# Reading a Binder Interface on a Ferritin-like Protein

## The starting design and how it sits

The target is a ferritin-like protein from Malacoplasma, a member of a family built largely from bundled helices. The binder is an 83-residue miniprotein. No laboratory measurements stand behind this account: the structures and the binding effects are all computational predictions.

Target: MWNKDEKIVELLNTHYNLELAAANMYIHYSSVANKLGYTYTSEFLKGMADDKIEAHLSRIYDYFTDLDLEIKVNQNSIPRSYDSKTVHDIFKEMLNYELYLRKHIHHIADYALSIKDYETFEFIQWFIRDAIKDVGDIDDVLTYVDTPNSSMLTIETSIRRKTKEYNKQ

Starting design, the first template: SRRRRRRRRRRWSEEELEELADFVDDAIKAMQKRGFSMKEIKKQALENIEFWRPDMDDESLEDFRKRVNEIVDRLDREQKARQ

This is the structural model for those sequences.
């Protein structure tokens, strides 16, 4: 029987819910971008939502089920607001949320080390590395959607170029 | 960030310029389908060209400008022919 620290389980379950909230928010953002006419931006945002589900949520699920632990969905999985009205606002909010996720990931790593939970420390390393990429991708997009030069044509062609470079990896 | 420091002007290859121009072509077609005027499309095409100035050397930027202008002119003519 696995004897995982109660705080570790709580923190990982919290992170599961925060990633689920991101997936839900990015689906909403994708639909807003589509309604605004930003087709390629909408596809990019949907892809980010799919990645949360397929890569982030699935990893926490697998770790929990390997340890005979239950996933518990709670209020942290609910988006806080649906107030975004522009593509710039959407990506600014995404950056802030991804930075918050990164901070929570670092907290899990720090706590796992402090109690010598090396299994959880090793598990969280994928998330640490992926957060570098996720924050960087959103920060890149924010240079395209900067207000002074943010035309629909420029945003869309820049996002499509970014998406194509990503898929070649 | 590392990505921002990489916005040095360089020569773009023929393939890179063609690919970016193809994205512009597709995006303008989508804008036409959504009812954007060719006046507005031309304005945004100029903004798009200038957006790349920090990334392209002068020769590459002029090549890209020519490609975008040709796309705009062609799609304007094709739209008018359908009316």
């Amino acid at each position: 029987m696995w004897n995982k620290d109660e705080k570790i389980v709580e923190l990982l379950n919290t992170h599961y819910n925060l990633e689920l909230a991101a997936a839900n928010m990015y689906i909403h953002y994708s639909s807003v971008a589509n309604k605004l006419g930003y087709t390629y931006t909408s596809e990019f945002l949907k892809g980010m939502a799919d990645d949360k589900i397929e890569a982030h949520l699935s990893r926490i699920y697998d770790y929990f089920t390997d340890l005979d632990l239950e996933i518990k969905v709670n209020q942290n999985s609910i988006p806080r607001s649906y107030d975004s009205k522009t593509v710039h606002d959407i990506f600014k909010e995404m950056l802030n949320y991804e930075l918050y996720l990164r901070k929570h990931i670092h907290h899990i790593a720090d706590y796992a080390l402090s109690i010598k939970d090396y299994e959880t420390f090793e598990f969280i390393q994928w998330f640490i590395r992926d957060a570098i990429k996720d924050v960087g991708d959103i920060d890149d997009v924010l240079t395209y959607v900067d207000t002074p030069n943010s035309s629909m044509l420029t945003i869309e062609t820049s996002i499509r170029r970014k998406t194509k470079e990503y898929n070649k990896q | 960030s590392r990505r921002r420091r990489r916005r040095r002007r360089r020569r773009w290859s023929e393939e890179e310029l063609e690919e970016l121009a193809d994205f512009v072509d597709d995006a303008i077609k989508a804008m036409q389908k959504r009812g954007f005027s060719m006046k507005e499309i031309k304005k945004q095409a100029l903004e798009n060209i200038e957006f790349w100035r920090p990334d392209m050397d002068d020769e590459s930027l002029e090549d890209f400008r020519k490609r975008v202008n040709e796309i705009v002119d062609r799609l304007d003519r094709e739209q008018k022919a359908r009316q």

The binder opens with an arginine-rich loop, followed by two helices that meet the target. In the loop, binder R3 forms salt bridges with target D137 and D140, and W12 lies against target R161. On helix 1, F23 rests on a strip made of target T157, R160, R161 and K164. Acidic neighbors E19 and D26 form salt bridges with target K164 and R160. Further along, I28 and M31 touch target L153, R34 reaches target G37, and F36, just past the helix, covers target M152. On helix 2, Q44 and N48 hydrogen-bond around target M152, L153, T154 and T157, while F51 meets target Y144 and T154.

Each candidate below is compared with the current template. Try to guess the answer before reading it.

## Helix 2, helix 1 and the tryptophan loop

What happens when A45Q is made on helix 2? In the template, the small A45 only grazes target L153.

Prediction: this candidate is expected to reduce affinity greatly, so the template stays as it is. The model finds no reliable placement for it, and new contacts cannot be read. One inference is that a longer, polar side chain is poorly accommodated beside nonpolar L153.

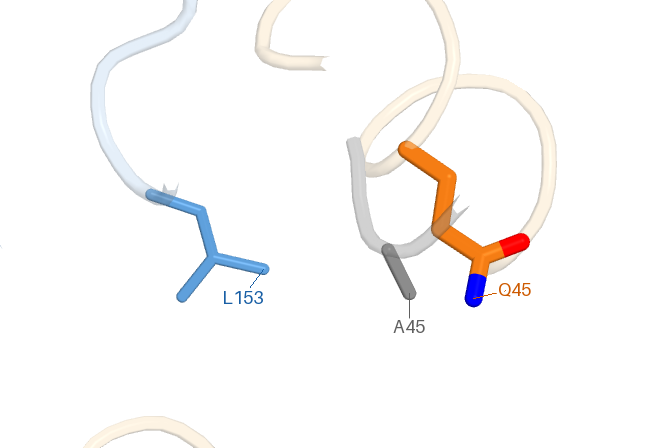
Close-up of A45Q laid onto the earlier design's pose, with the old side chain in gray, the new one in orange and target L153 in blue. Throughout, dashed lines are the polar contacts of just the one model drawn; a bond that most other predictions lack is treated as absent in the text.

How does the triple candidate L20K/A27V/F36I compare? L20 makes slight contact with target R161, A27 makes slight contact with target Y40, L153 and T157, and F36 covers target M152.

Prediction: affinity is expected to stay about the same, and none of the three substitutions is carried forward. V27 now rests firmly on target Y40, L153 and E156, but K20 has no steady partner and I36 has only a light touch on M152. The binder also shifts, and W12 loses target R161. Gains and losses may roughly cancel, though the mixture cannot show what each substitution contributes.

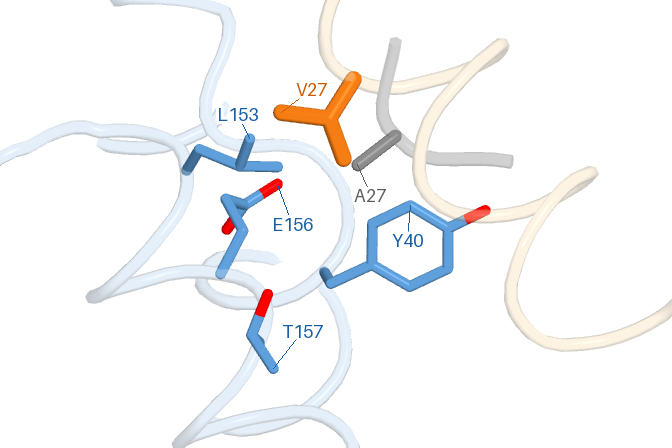
Close-up of A27V with target Y40, L153, E156 and T157.

Can one aromatic residue replace another in W12F? The template's W12 lies against target R161.

Prediction: the candidate is predicted to bind much more weakly, and W12 is kept. No dependable pose emerges, so the fate of the R161 contact is unknown. Phenylalanine is aromatic too, but smaller, and it probably offers the arginine less surface.

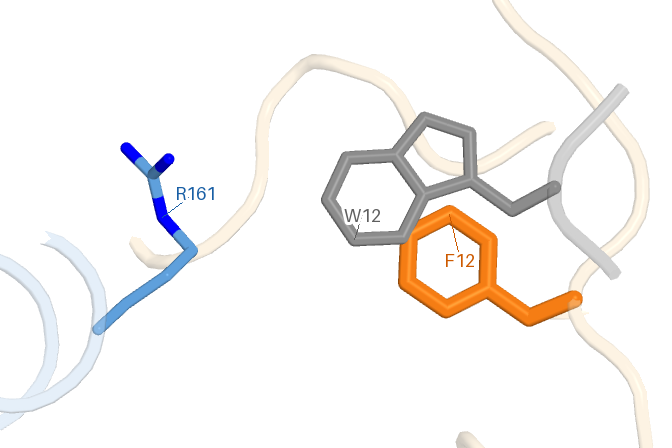
Close-up of W12F with target R161.

What does F23N/R34V/A45G do? F23 covers target T157, R160, R161 and K164, R34 lies against target G37, and A45 barely reaches target L153.

Prediction: a large loss of affinity is expected, and the template does not change. Again the model gives no trustworthy pose. Exchanging a large aromatic for a small polar residue at position 23 may remove useful surface, but three substitutions came together and the blame cannot be assigned.

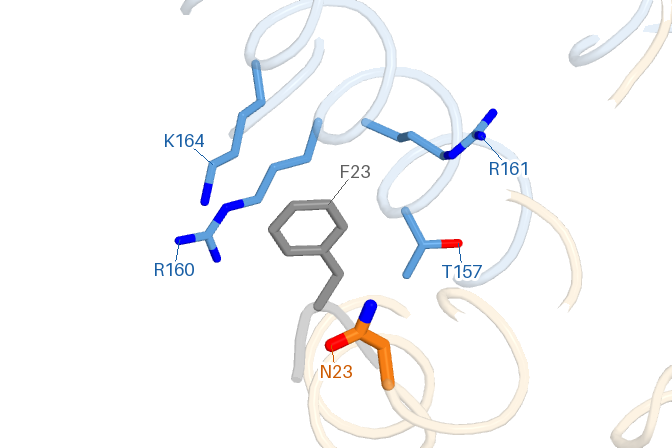
Close-up of F23N laid onto the earlier design's pose, with target T157, R160, R161 and K164.

## The arginine tail and the outer face of helix 1

Does R4M matter, given that R4 has no steady contact with the target?

Prediction: this candidate is predicted to bind more tightly, and R4M joins the template. M4 has no steady contact either, and the one recorded gain is distant: binder R34 now hydrogen-bonds to the backbone of target N34. The contacts do not really explain the improvement. Removing one positive charge from a crowded arginine stretch may help, but that is only a tentative inference.

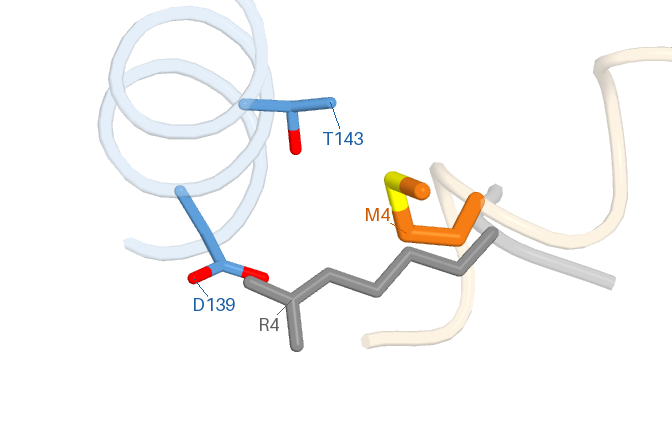
Close-up of R4M with target D139 and T143.

With R4M in place, what does F23T do by itself? F23 still spans target T157, R160, R161 and K164.

Prediction: the candidate is expected to reduce affinity, so F23 remains in the template. T23 touches target Y40, T157 and R160, but no longer R161 or K164. The smaller side chain probably covers less of the strip.

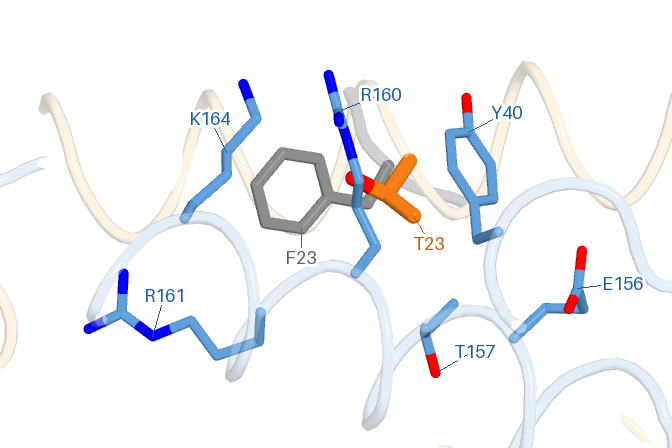
Close-up of F23T with target Y40, T157, E156, R160, R161 and K164.

Next door, what follows from V24Y? V24 rests on target T157.

Prediction: much weaker binding is predicted, and V24 is retained. Y24 moves to target L153 while the whole pose shifts. F23 loses R161 and K164, and I28 loses L153. The likely reason is bulk: tyrosine seems too large for this position without disturbing its neighbors.

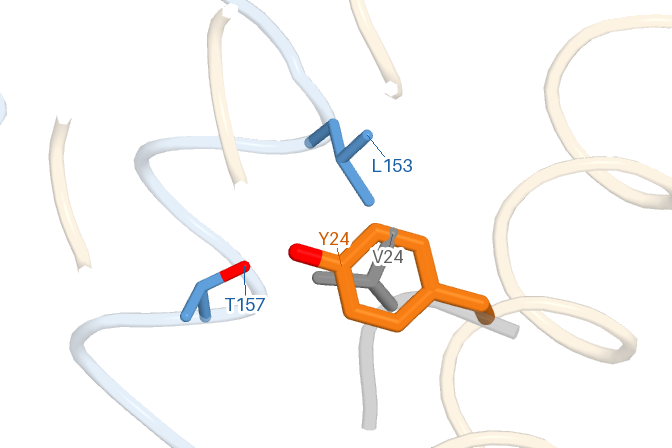
Close-up of V24Y with target L153 and T157.

## The charged strip along helix 1

What if F23T returns in company, as F23T/D26E/W52Y? F23 covers the T157, R160, R161 and K164 strip, D26 forms a salt bridge with target R160, and W52 lightly touches target S158 and R161.

Prediction: the candidate is predicted to bind more tightly, and all three substitutions enter the template alongside R4M. T23 touches target T157, R160 and R161 and hydrogen-bonds to K164. E26 forms salt bridges with both R160 and K164, while Y52 still makes only light contact. Glutamate's longer side chain may help it serve both basic residues. Since F23T alone was predicted to be harmful, its value appears to depend on its companions, but the separate effects of D26E and W52Y are untested.

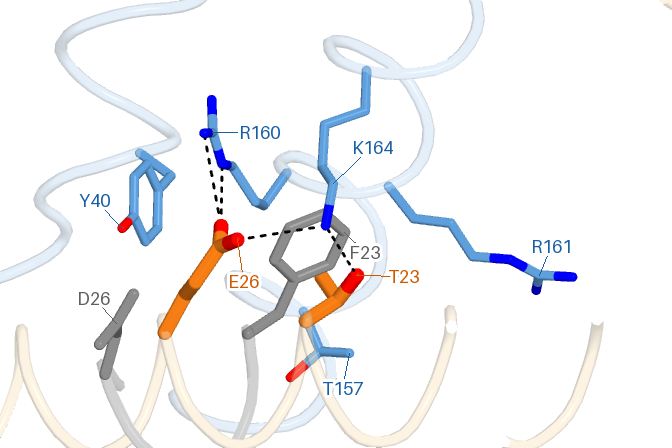
Close-up of F23T and D26E with target Y40, T157, R160, R161 and K164.

Would a larger residue at position 20 add useful surface, as in L20W? L20 only skims target T157 and R161.

Prediction: affinity is expected to fall sharply, and L20 stays. W20 does make fuller contact with both target residues. Elsewhere, however, E19 loses its salt bridge with target K168, E26 loses Y40 and A30 loses T39. The added bulk probably costs more in neighboring contacts than it gains locally.

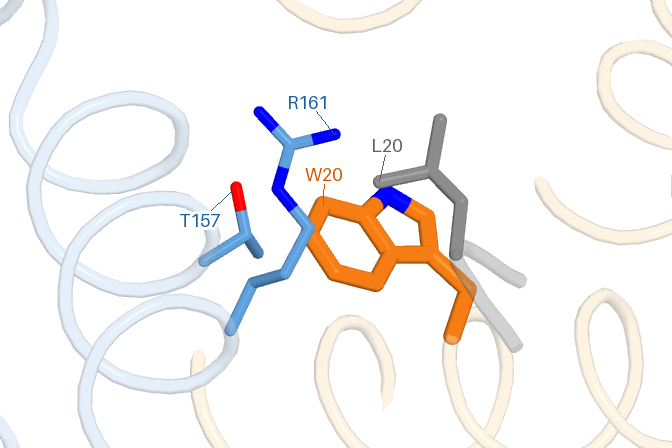
Close-up of L20W with target T157 and R161.

How much rests on the acid at position 26? E26A tests it directly, since E26 touches target Y40 and forms salt bridges with R160 and K164.

Prediction: the candidate is predicted to bind far more weakly, and E26 is kept. A26 still touches Y40, but both salt bridges are gone, and T23 also loses R161. The simplest inference is that a negative charge is valuable beside these two basic target residues.

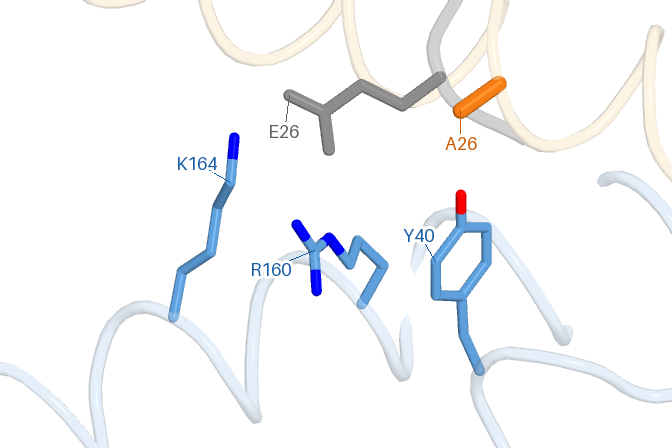
Close-up of E26A with target Y40, R160 and K164.

## The middle of helix 1 and its borders

What does A27V do when made alone? In the present template, A27 touches target E156.

Prediction: this substitution is expected to enhance affinity, and it is added to the template. V27 reaches target Y40, L153, E156 and T157, although E26 loses its contact with Y40 and N48 loses T154. Valine's modest extra nonpolar surface probably suits this spot.

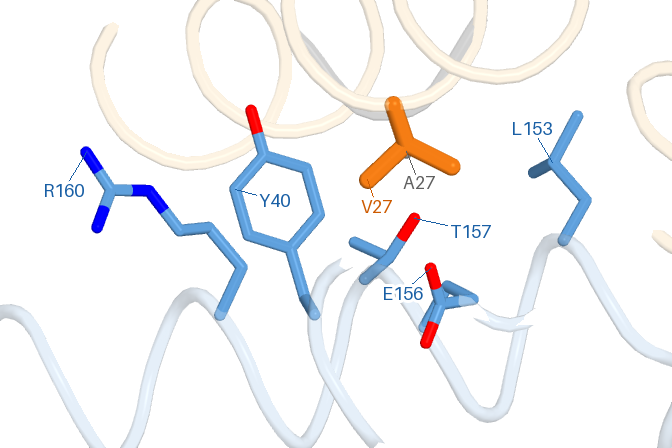
Close-up of A27V with target Y40, L153, E156, T157 and R160.

What about E26Q/A30L/F36N? E26 holds its salt bridges with target R160 and K164, A30 rests on target T39, and F36 covers target M152.

Prediction: binding is predicted to be much weaker, leaving the template as before. Q26 hydrogen-bonds to target Y40 instead, L30 has only a slight hold on T39, and N36 has no steady contact. Losing the negative charge at 26 fits the harm seen with E26A, but the shares of A30L and F36N remain unknown.

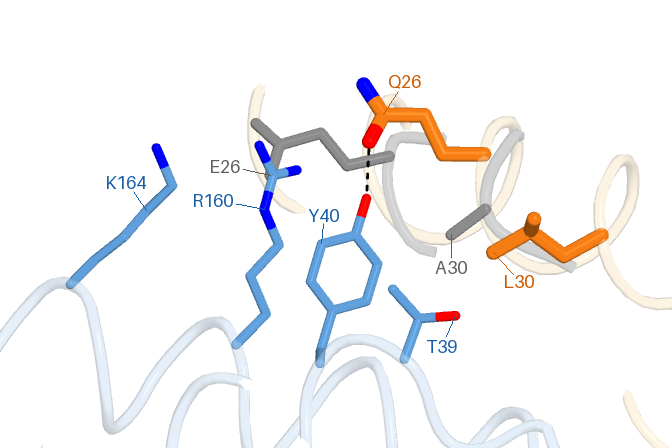
Close-up of E26Q and A30L with target T39, Y40, R160 and K164.

Can the charge be reversed at position 19, as in E19K? E19 forms a salt bridge with target K168.

Prediction: the candidate is expected to reduce affinity, and E19 is retained. K19 now sits near K168 with the same charge, and R34 loses its contact with target T39. Repulsion in place of attraction is the likely reason.

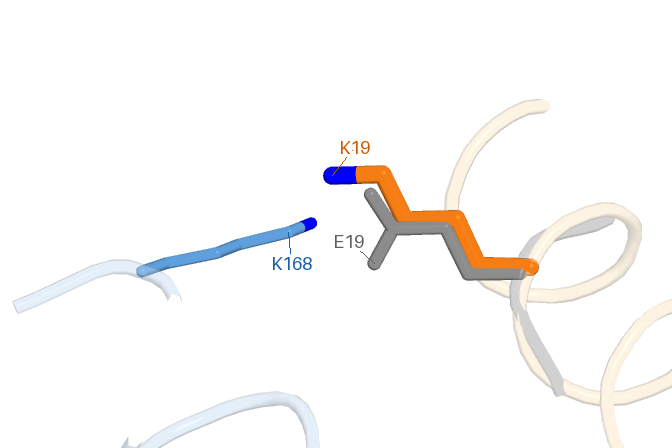
Close-up of E19K with target K168.

How does R3A/E19L/N48D fare? R3 only brushes target D139, E19 pairs with target K168, and N48 touches target N149 and hydrogen-bonds to its backbone.

Prediction: this candidate is predicted to bind more weakly, so nothing is carried forward. A3 touches target T143, L19 has slight contact with K164, and D48 turns to L153 and T154, hydrogen-bonding to T154. The lost charge pair at position 19 may contribute, but the three effects cannot be separated.

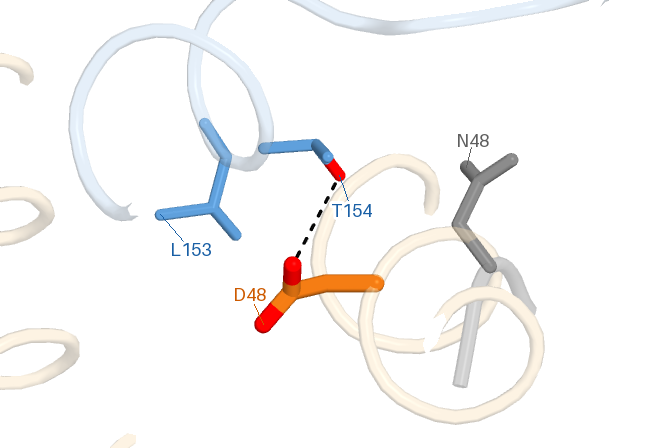
Close-up of N48D, with the old binder laid onto the new pose, and target L153 and T154.

If valine fills position 27, would an aromatic residue fill it better? V27Y replaces a side chain touching target Y40, L153, E156 and T157.

Prediction: a large drop in affinity is expected, and V27 stays. Y27 keeps those four contacts, adds M152 and hydrogen-bonds to E156. Yet E26 loses its salt bridges with R160 and K164, and I28 loses L153. Tyrosine's size probably disturbs its neighbors, so more local contact does not mean a better interface.

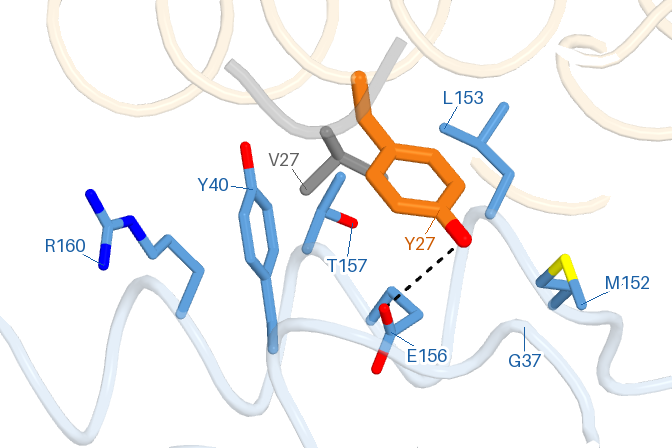
Close-up of V27Y with target G37, Y40, M152, L153, E156, T157 and R160.

Would a polar side chain of moderate size do instead? V27N replaces the same valine and its four contacts.

Prediction: the candidate is predicted to bind far more weakly, and the template keeps V27. N27 touches only Y40 and hydrogen-bonds to T157. A30 loses T39, and R34 loses its hydrogen bonds to N34. Asparagine's polarity probably makes it a poor substitute for valine's nonpolar contacts.

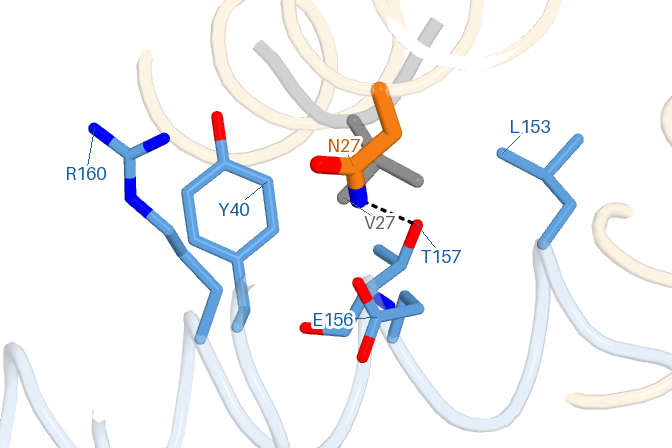
Close-up of V27N with target Y40, L153, E156, T157 and R160.

Back in the arginine tail, what does R3S change? R3 barely meets target D139.

Prediction: affinity is expected to remain essentially level, and R3 is kept. S3 hydrogen-bonds to target D140. A weak contact has been exchanged for a single polar one, which may be why little changes.

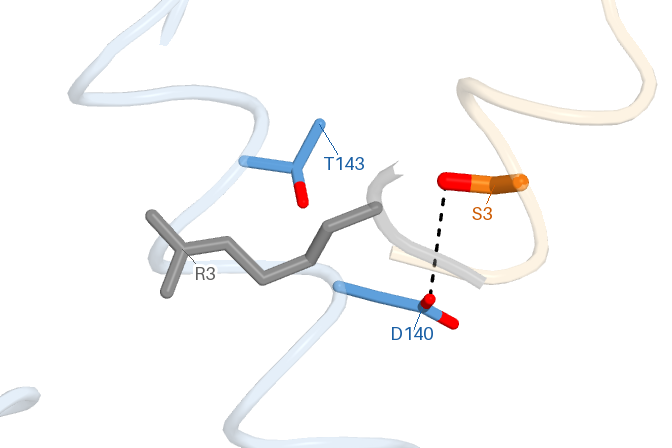
Close-up of R3S, with the old binder laid onto the new pose, and target D140 and T143.

## The finished interface and what this target wants

The best design carries R4M, F23T, D26E, A27V and W52Y, and is predicted to bind far more tightly than the starting design.

Final design: SRRMRRRRRRRWSEEELEELADTVDEVIKAMQKRGFSMKEIKKQALENIEFYRPDMDDESLEDFRKRVNEIVDRLDREQKARQ

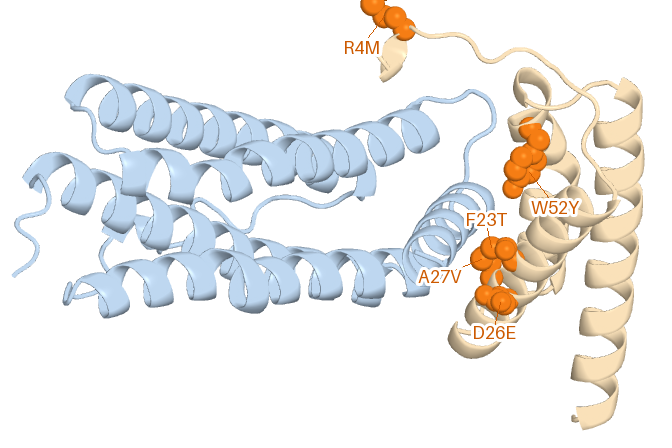
The whole final complex, with the target in pale blue, the binder in pale orange and the side chains that differ from the start as orange spheres.

The predictions favor a binder that brings negative charge to the target's basic strip. Glutamate at 26 pairs with R160 and K164, and removing its charge alone is predicted to be very costly. Glutamate at 19 pairs with K168, where lysine is predicted to be worse.

Beside that strip, the side chains need to fit. Position 27 favors valine over alanine, tyrosine and asparagine, touching Y40, L153, E156 and T157. Valine at 24 and leucine at 20 are favored over the much larger aromatics tried there, and alanine at 45 over glutamine. Tryptophan at 12 is the exception where a large aromatic is wanted, against R161.

Some lessons stay conditional. Threonine at 23 is favored only alongside D26E and W52Y, and methionine at 4 helps for reasons the contacts do not show. Position 3 tolerates serine. A30, R34, F36 and N48 all touch the target in the final model, but were changed only in combinations, so their individual worth is unsettled. I28, M31, Q44 and F51 also line the interface, around L153, M152 and Y144, and were never varied.

What to avoid, as the predictions have it, is positive charge facing K168, loss of the acid at 26, and bulk that gains a contact locally while pulling neighboring residues away from theirs.